Client: My target is dihydrofolate reductase, the enzyme that reduces dihydrofolate to tetrahydrofolate, and my binder is a nanobody. Where does it sit?

The target sequence is: MAVSLIAALDENFAIGRKGQLPWHLPDDLRWFKELTLGKYVLMGYNTALAIGKALPGRTNLVLSRRHEAPFPGQVTVRSIEEARARADGTGLMVVGGGQVYAEALPVAQRLYLTWVNAAVDGADTFFPGVHFSDWTEVSRTHHKADADHAYDFDMVEYIRTA

The starting nanobody is: EVQLVESGGGLVQPGGSLTLSCAASGSISPNSYMAWYRQAPGKKRELVAGIISDGSADYADSVKGRFTISRDNAKNSVYLQMNSLRAEDTAVYYCAVTEGIYEDEYHWGQGTLVTVSS

Modelled complex:
Amino acid sequence: MAVSLIAALDENFAIGRKGQLPWHLPDDLRWFKELTLGKYVLMGYNTALAIGKALPGRTNLVLSRRHEAPFPGQVTVRSIEEARARADGTGLMVVGGGQVYAEALPVAQRLYLTWVNAAVDGADTFFPGVHFSDWTEVSRTHHKADADHAYDFDMVEYIRTA
Amino acid sequence: EVQLVESGGGLVQPGGSLTLSCAASGSISPNSYMAWYRQAPGKKRELVAGIISDGSADYADSVKGRFTISRDNAKNSVYLQMNSLRAEDTAVYYCAVTEGIYEDEYHWGQGTLVTVSS
């Protein structure tokens, strides 16, 4: 069963600031939606709180020792292994935060990383270090800043090298 | 259902000031993105300014230093203070909001006309 990580990060691996995304990039959010629809998504408790509801059209799993998830339509799981078992060949998309990414990275087969051309001040949540020699880039789409996007960014897919 | 009510547009002379307001009703996350767009005749709609829930803002180059976006999370409202207005700022201004941080679709207001003319 495939475990994939999906994240947007700046040049310093920043993914969050004060419980939220430090940018708004609609075309990256569309890519996120396209990649996650119909799948199981796995997130940490604080990420679930920040989203504020279950993401529609996806099975929302929250990695937590708590008995209940923050919102209706979210379901707690106690481990990444439990999340993989529930996904049952559909595919598991890890959507954050930093600790859940770090726990899932060793077992991940794909990365969907959006590299945002920014250096966020005051970031407090980071994507884990990646040994990119273990990964093969299989696609890259460059997106220039435009009327709707304050930053350039690259949407990149990686697979784990044998 | 999210509904947006814009106000504050009007006729103003070059160098003048206006404040645009937009109040959102319905269910939006406190972490929603809020923005002002504008569309001049014969041009495509463009982002003027956007603001995330912690108050961090981005601006189009053409308005930096003259316009200020702000938000009041308790009122689900977003504002655009427009100073040193120029003829090229004439446009219909639209309020835009998302329901939450992972939403790629905007809810749009009806627009409010700003005319900068002697």

Consultant: It covers a site formed by target loop residues R17 to H24, helical residues including L29, F32 and I51, and the loop around D148. Numbering runs sequentially along each chain and follows no antibody scheme. All structures and binding effects here are computed, not measured.

Client: What does I52T+T98V do? In the binder, I52 of CDR2 rests on target P22, and T98 of CDR3 grazes target H24.

Consultant: The pair is predicted to be severely damaging. The mutant has no reliable placement on the target, so contacts cannot explain the loss or assign it to either substitution.

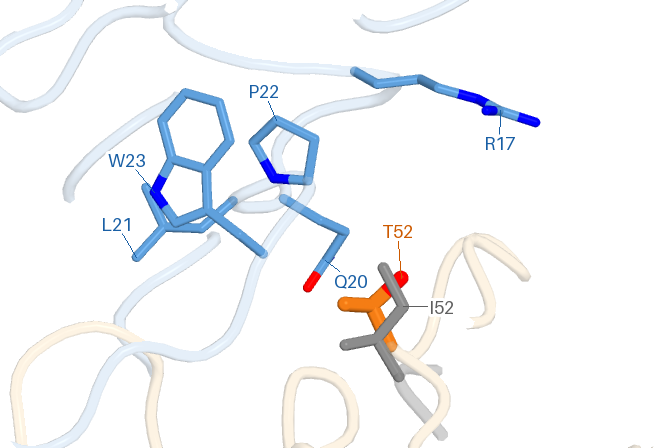
I52T near target R17, Q20, P22 and W23, with the old side chain gray, the new one orange and target residues blue. Only one of the repeated predictions is pictured each time, with dashes for its possible hydrogen bonds; a bond that most other predictions lack is treated as absent in the text.

Client: And D58F+Y106Q? D58 in CDR2 lies against target A150, while Y106 in CDR3 packs and hydrogen-bonds with target H24.

Consultant: Predicted binding is far weaker, and no dependable pose emerges. Losing the ring against target H24 may matter, but D58F could also be responsible. The starting design remains the running best.

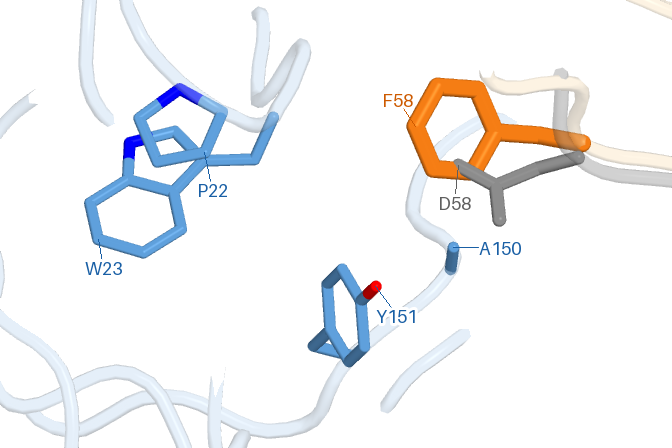
D58F beside target P22, W23, A150 and Y151.

Client: What about D104P? This CDR3 aspartate touches target L29 and R30 and forms salt bridges with target R30 and K33.

Consultant: It is predicted to be beneficial and becomes the running best. Proline nestles against target P26, L29 and R30, while binder E105 picks up a salt bridge to target R30. The ring probably suits the nonpolar part of this helix and may stiffen CDR3, leaving charge pairing to its neighbor.

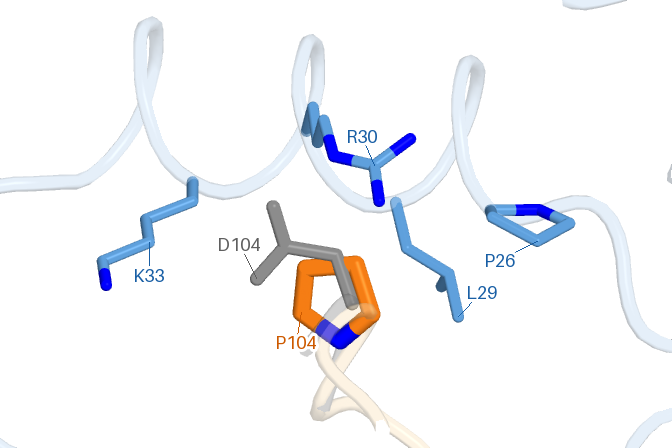
D104P with target P26, L29, R30 and K33.

Client: How does N31F+S53G fare? N31 in CDR1 leans on target Q20 and hydrogen-bonds to it and to the target A50 backbone. S53 in CDR2 also hydrogen-bonds to target Q20.

Consultant: This mutant is computed to be favorable, and both substitutions carry forward. F31 packs against target Q20 and A50, and G53 bonds to that glutamine through its backbone. The broad ring may cover this surface better, with glycine making room, though their contributions cannot be separated.

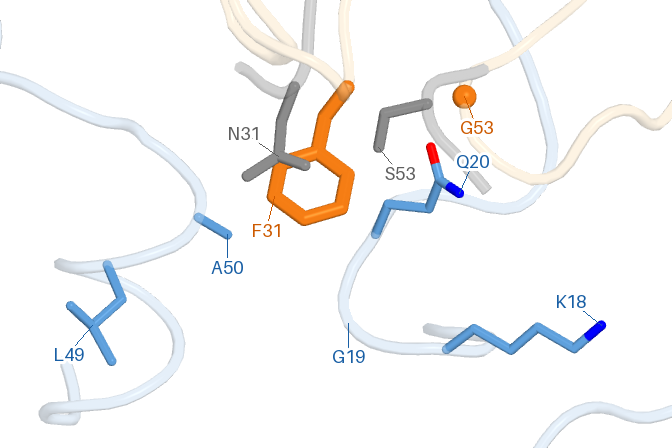
N31F+S53G near target K18, Q20, L49 and A50.

Client: What happens with P30S+D54G? P30 in CDR1 has no lasting target contact, and D54 in CDR2 forms a salt bridge with target R17.

Consultant: Predicted binding is weaker, so the running best stands. S30 also finds no steady partner, and G54 trades the salt bridge for a backbone hydrogen bond to target Q20. The cost could come from that trade or from loosening CDR1 by removing proline.

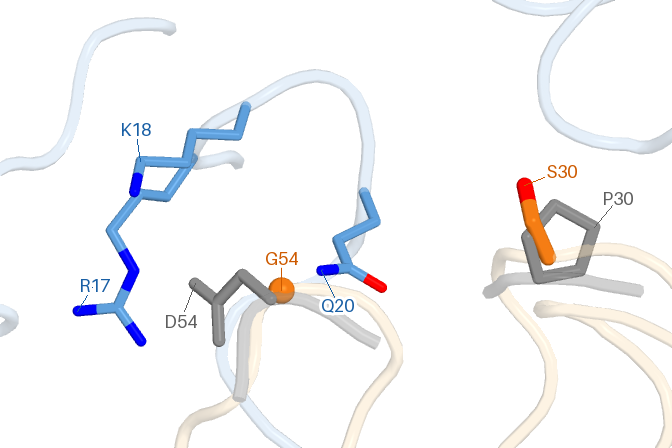
P30S+D54G with target R17, K18 and Q20.

Client: And I52A+T98A? Binder I52 still sits on target P22, with T98 just brushing target H24.

Consultant: The pair is predicted to be advantageous and joins the running best. The alanines keep those contacts, but the nanobody shifts. Binder F31 reaches target L49, and the backbones of binder P30 and L47 hydrogen-bond to target Q20 and A147, respectively. Binder Y37, E99 and P104 lose their respective contacts with target D148, K53 and R30. Small side chains may allow a seating that branched threonine at 52 and valine at 98 do not.

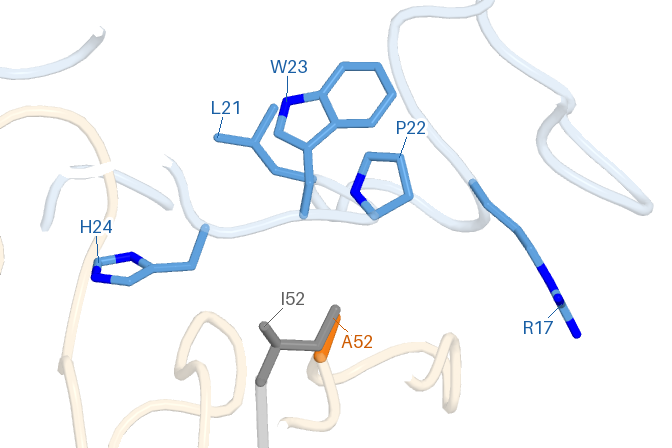
I52A beside target L21, P22, W23 and H24.

Client: What about D54E+I101F? Binder D54 now rests on target R17, its backbone bonded to target Q20. I101 in CDR3 touches target L21, A50 and I51, and shares a backbone hydrogen bond with that alanine.

Consultant: This is computed to be unfavorable and is not kept. E54 forms a salt bridge with target R17 and also touches target K18 and Q20. F101 keeps the isoleucine's contacts and adds target Q20. These gains do not explain the decline, although the extra bulk might fit awkwardly.

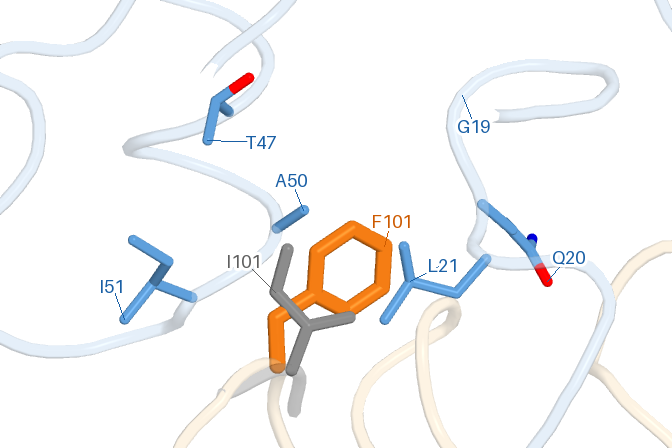
I101F among target Q20, L21, A50 and I51.

Client: How about G53V+D54N? Both binder positions hydrogen-bond to target Q20 through their backbones, and D54 lies against target R17.

Consultant: The mutant is predicted to be deleterious, leaving the running best unchanged. Both bonds survive, and N54 touches target R17 and K18 and bonds to the arginine's backbone. Binder S32 replaces P30 as a partner of target Q20. The contacts offer no clear cause; perhaps valine strains a turn that glycine adopts easily.

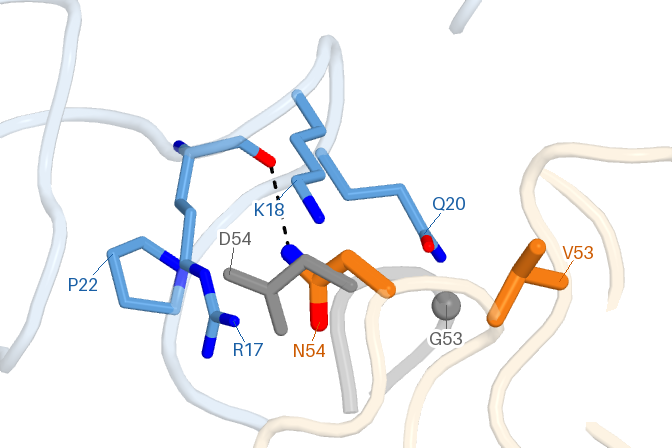
G53V+D54N near target R17, K18, Q20 and P22.

Client: What does Y33S+Y102Q do? Y33 in CDR1 lies on target H24. Y102 in CDR3 sits among target F32, I51 and V95, hydrogen-bonding to the valine's backbone.

Consultant: Predicted binding is much weaker, with no trustworthy pose, and the pair is dropped. Smaller polar side chains probably cannot replace the aromatic packing, but either site could account for the loss.

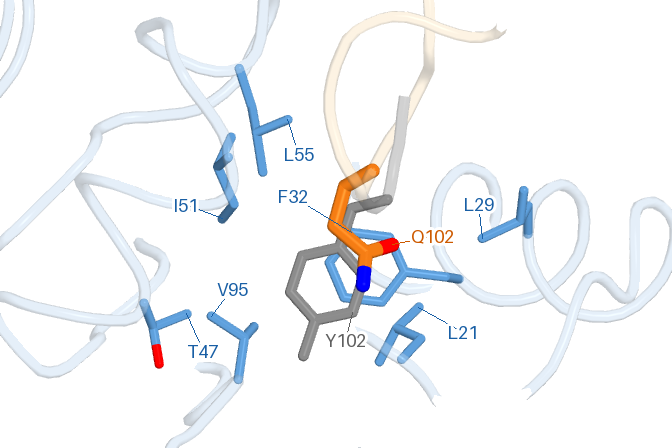
Y102Q with target L21, F32, I51 and V95.

Client: And Y33K+D54G? Again, binder Y33 contacts target H24, and D54 contacts target R17 and Q20.

Consultant: It is predicted to be strongly deleterious and is set aside. Binder K33 hydrogen-bonds to the target W23 backbone instead of packing against the histidine, and G54 only skims target K18. Despite some gains elsewhere, binder F31 loses target L49 and A50. A flexible lysine may be a poor replacement for the flat ring, though this pair does not isolate it.

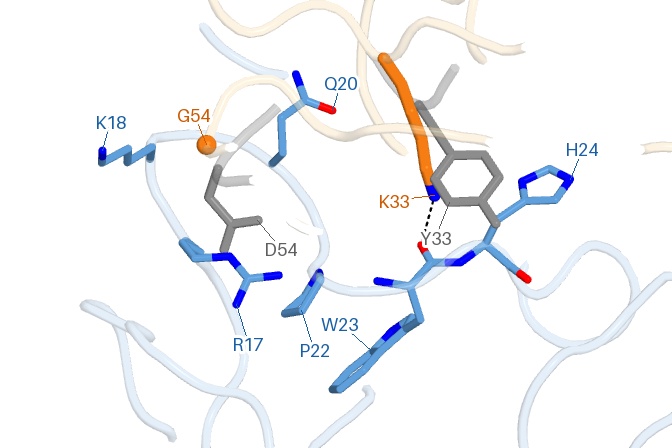
Y33K+D54G near target R17, K18, W23 and H24.

Client: What about I101V+E103W in CDR3? I101 touches target L21, A50 and I51. E103 rests on target L55, with a salt bridge to target R58 and a backbone hydrogen bond to target K53.

Consultant: This mutant is computed to be highly unfavorable and goes no further. Its placement is too uncertain to read contacts from. Putting a bulky neutral ring beside basic target residues could be costly, as could trimming the isoleucine.

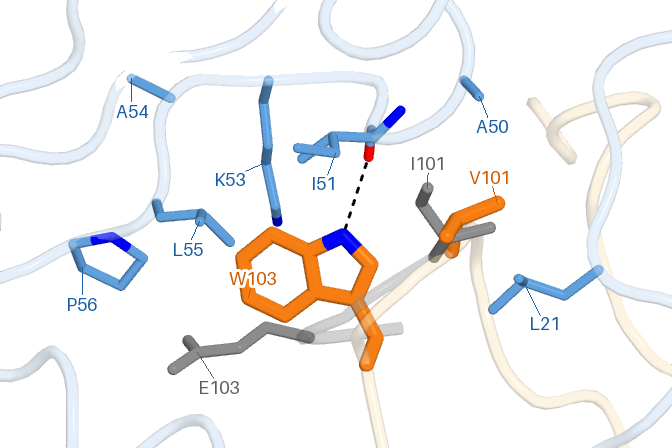
I101V+E103W with target A50, I51, K53 and L55.

Client: How does G53S+P104D fare? It restores the starting residues where binder G53 bonds through its backbone to target Q20 and P104 touches target L29.

Consultant: Predicted binding is weaker, so glycine and proline stay. S53 hydrogen-bonds to target Q20, and D104 keeps target L29 and regains the salt bridge with target K33. Nearby, binder D54 loses its bond to target Q20, and binder E103 leaves target L55 while gaining a salt bridge to target K53. Loop shape may matter more than the added charge pairs, consistent with D104P alone.

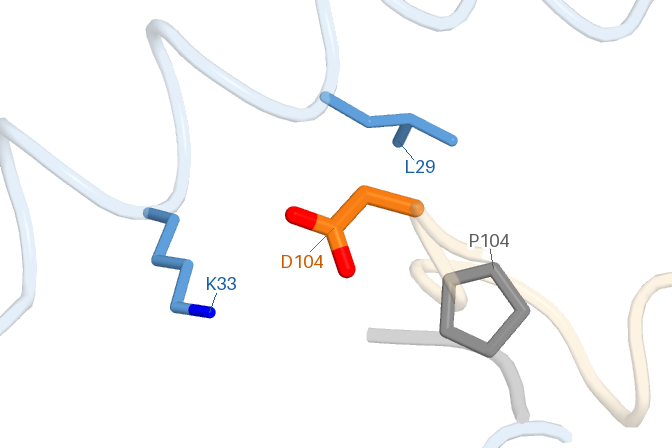
P104D beside target L29 and K33, with the old binder laid onto the new pose.

Client: And D54G+E99L? Binder D54 touches target R17 and bonds to target Q20, while E99 in CDR3 now has no steady partner on the target.

Consultant: The pair is predicted to be beneficial and becomes the running best. The G54 backbone hydrogen-bonds to target R17 and Q20, while L99 makes no lasting contact. Binder Y37 and S56 gain hydrogen bonds to target D148 and P22, respectively, although CDR3 loses bonds to target A50 and K53. Since D54G also appears in mutants with weaker predicted binding, the gain may come from removing an unpaired charge at 99, or from the combination.

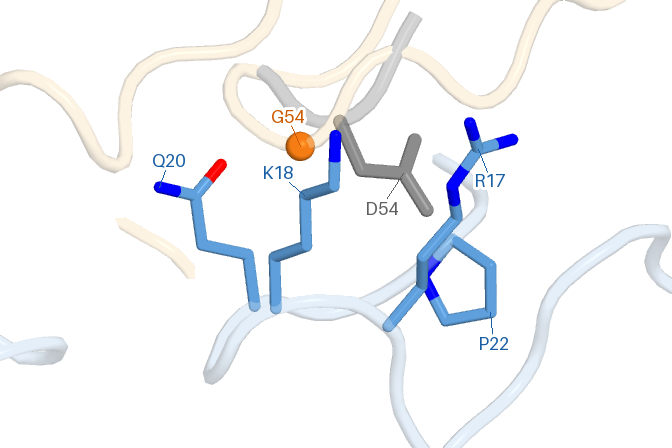
D54G with target R17, K18, Q20 and P22.

Client: What happens with G55A+Y106N? G55 in CDR2 hardly reaches target R17, and binder Y106 lies against target H24.

Consultant: It is predicted to be very damaging, and neither substitution is kept. A55 remains marginal, N106 scarcely meets target H24, and binder Y33 loses its packing with target W23. Binder P30 and F31 also lose contacts. The missing ring is a plausible cause, although alanine might distort CDR2.

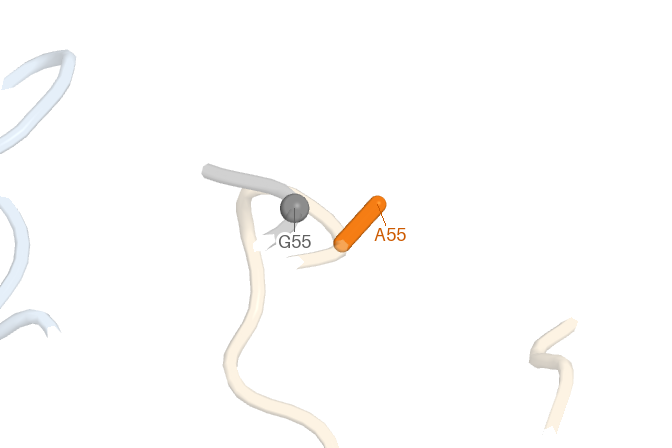
G55A, with no target residue near enough to be drawn.

Client: What about A57T? This CDR2 alanine just grazes target Y151.

Consultant: It is predicted to be neutral, and the running best retains alanine. Threonine is equally peripheral. Binder Y37 gains packing with target D148 while binder S56 loses its bond to target P22. Position 57 probably lies too far out for this modest change to matter.

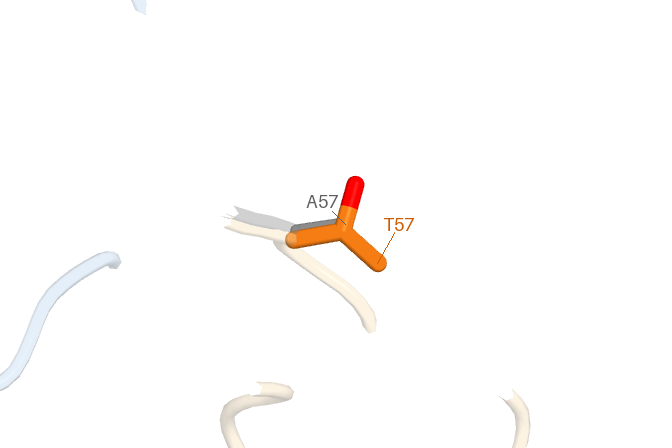
A57T, with no target residue within drawing distance.

Client: And Y102W? The binder's tyrosine now touches target L21, L29, F32 and I51, and hydrogen-bonds to the target V95 backbone.

Consultant: Predicted binding is stronger, making this the running best. Tryptophan packs among target L21, F32, T47, I51, L55 and V95. The hydrogen bond disappears, as do some CDR1 contacts, so filling this largely hydrophobic pocket with a larger ring appears to outweigh those losses.

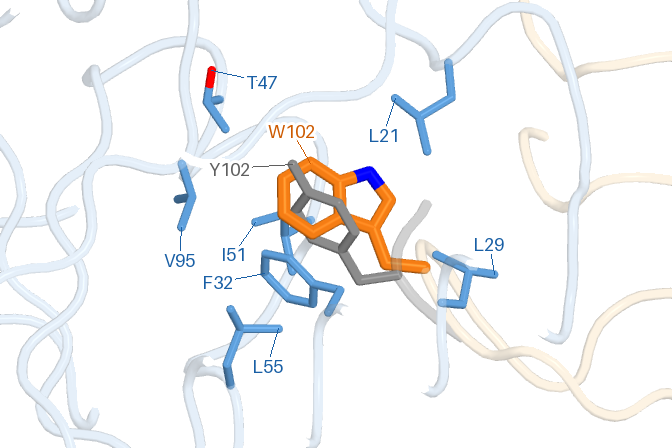
Y102W among target L21, F32, T47, I51, L55 and V95.

Client: How about G54S+Y106D? The backbone of binder G54 bonds to target R17, and Y106 rests on target H24.

Consultant: The pair is computed to be strongly unfavorable and is not adopted. No reliable pose is available to explain it. Every mutant replacing Y106 fares far worse, suggesting that its ring matters, though each carries another substitution.

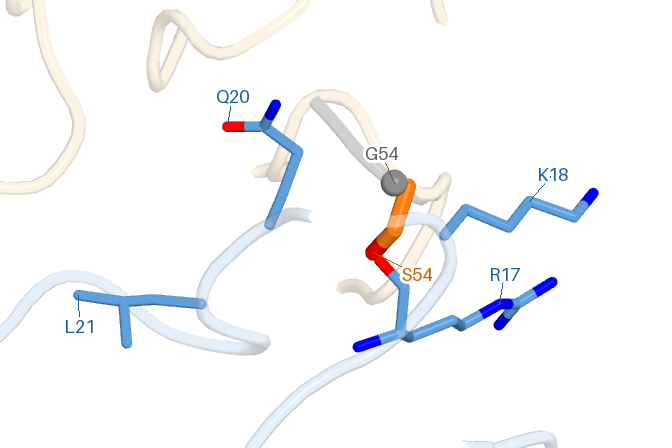
G54S near target R17, K18, Q20 and L21, with the mutant laid onto the earlier design's pose.

Client: What does Y33N do? This binder tyrosine lies against target W23 and H24.

Consultant: On its own it is predicted to be highly deleterious, so tyrosine stays. The nanobody has no dependable placement. Asparagine is probably too small and polar to cover those target rings, which agrees with the mutants carrying serine or lysine here.

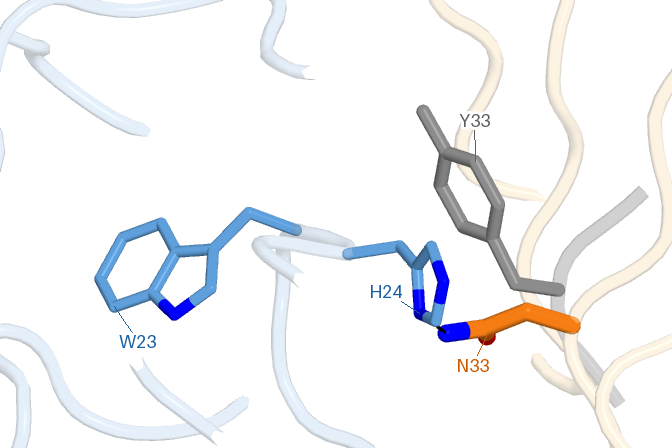
Y33N beside target W23 and H24.

Client: Which design comes out best overall?

Consultant: The one carrying N31F+I52A+S53G+D54G+T98A+E99L+Y102W+D104P. Its predicted binding is far stronger than the starting design's, and its interface is modelled with confidence.

Its sequence is: EVQLVESGGGLVQPGGSLTLSCAASGSISPFSYMAWYRQAPGKKRELVAGIAGGGSADYADSVKGRFTISRDNAKNSVYLQMNSLRAEDTAVYYCAVALGIWEPEYHWGQGTLVTVSS

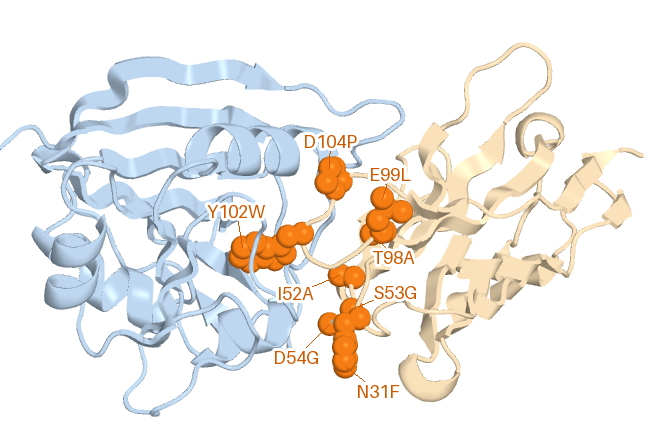
The whole final complex, with the target pale blue, the binder pale orange and side chains that differ from the start as orange spheres.

Client: So what does this target want from a binder?

Consultant: The predictions favor a large aromatic at binder position 102, filling the pocket around target F32 and I51, proline at 104 against the helix bearing target L29, and tyrosine at 33 on target W23 and H24. Single substitutions support each of these.

Paired substitutions suggest, less firmly, tyrosine at binder position 106 beside target H24, phenylalanine at 31 on target Q20, isoleucine at 101, and small residues at 52 to 54 and 98. In the final model, binder E103 and E105 pair with target K53 and R30, while binder Y37, L47 and D58 hold the target loop from A147 to Y151.

The predictions argue against swapping the interface aromatics for polar or charged side chains, and for caution with extra bulk at binder positions 53, 101 and 103. They favor a close fit over simply adding salt bridges or hydrogen bonds.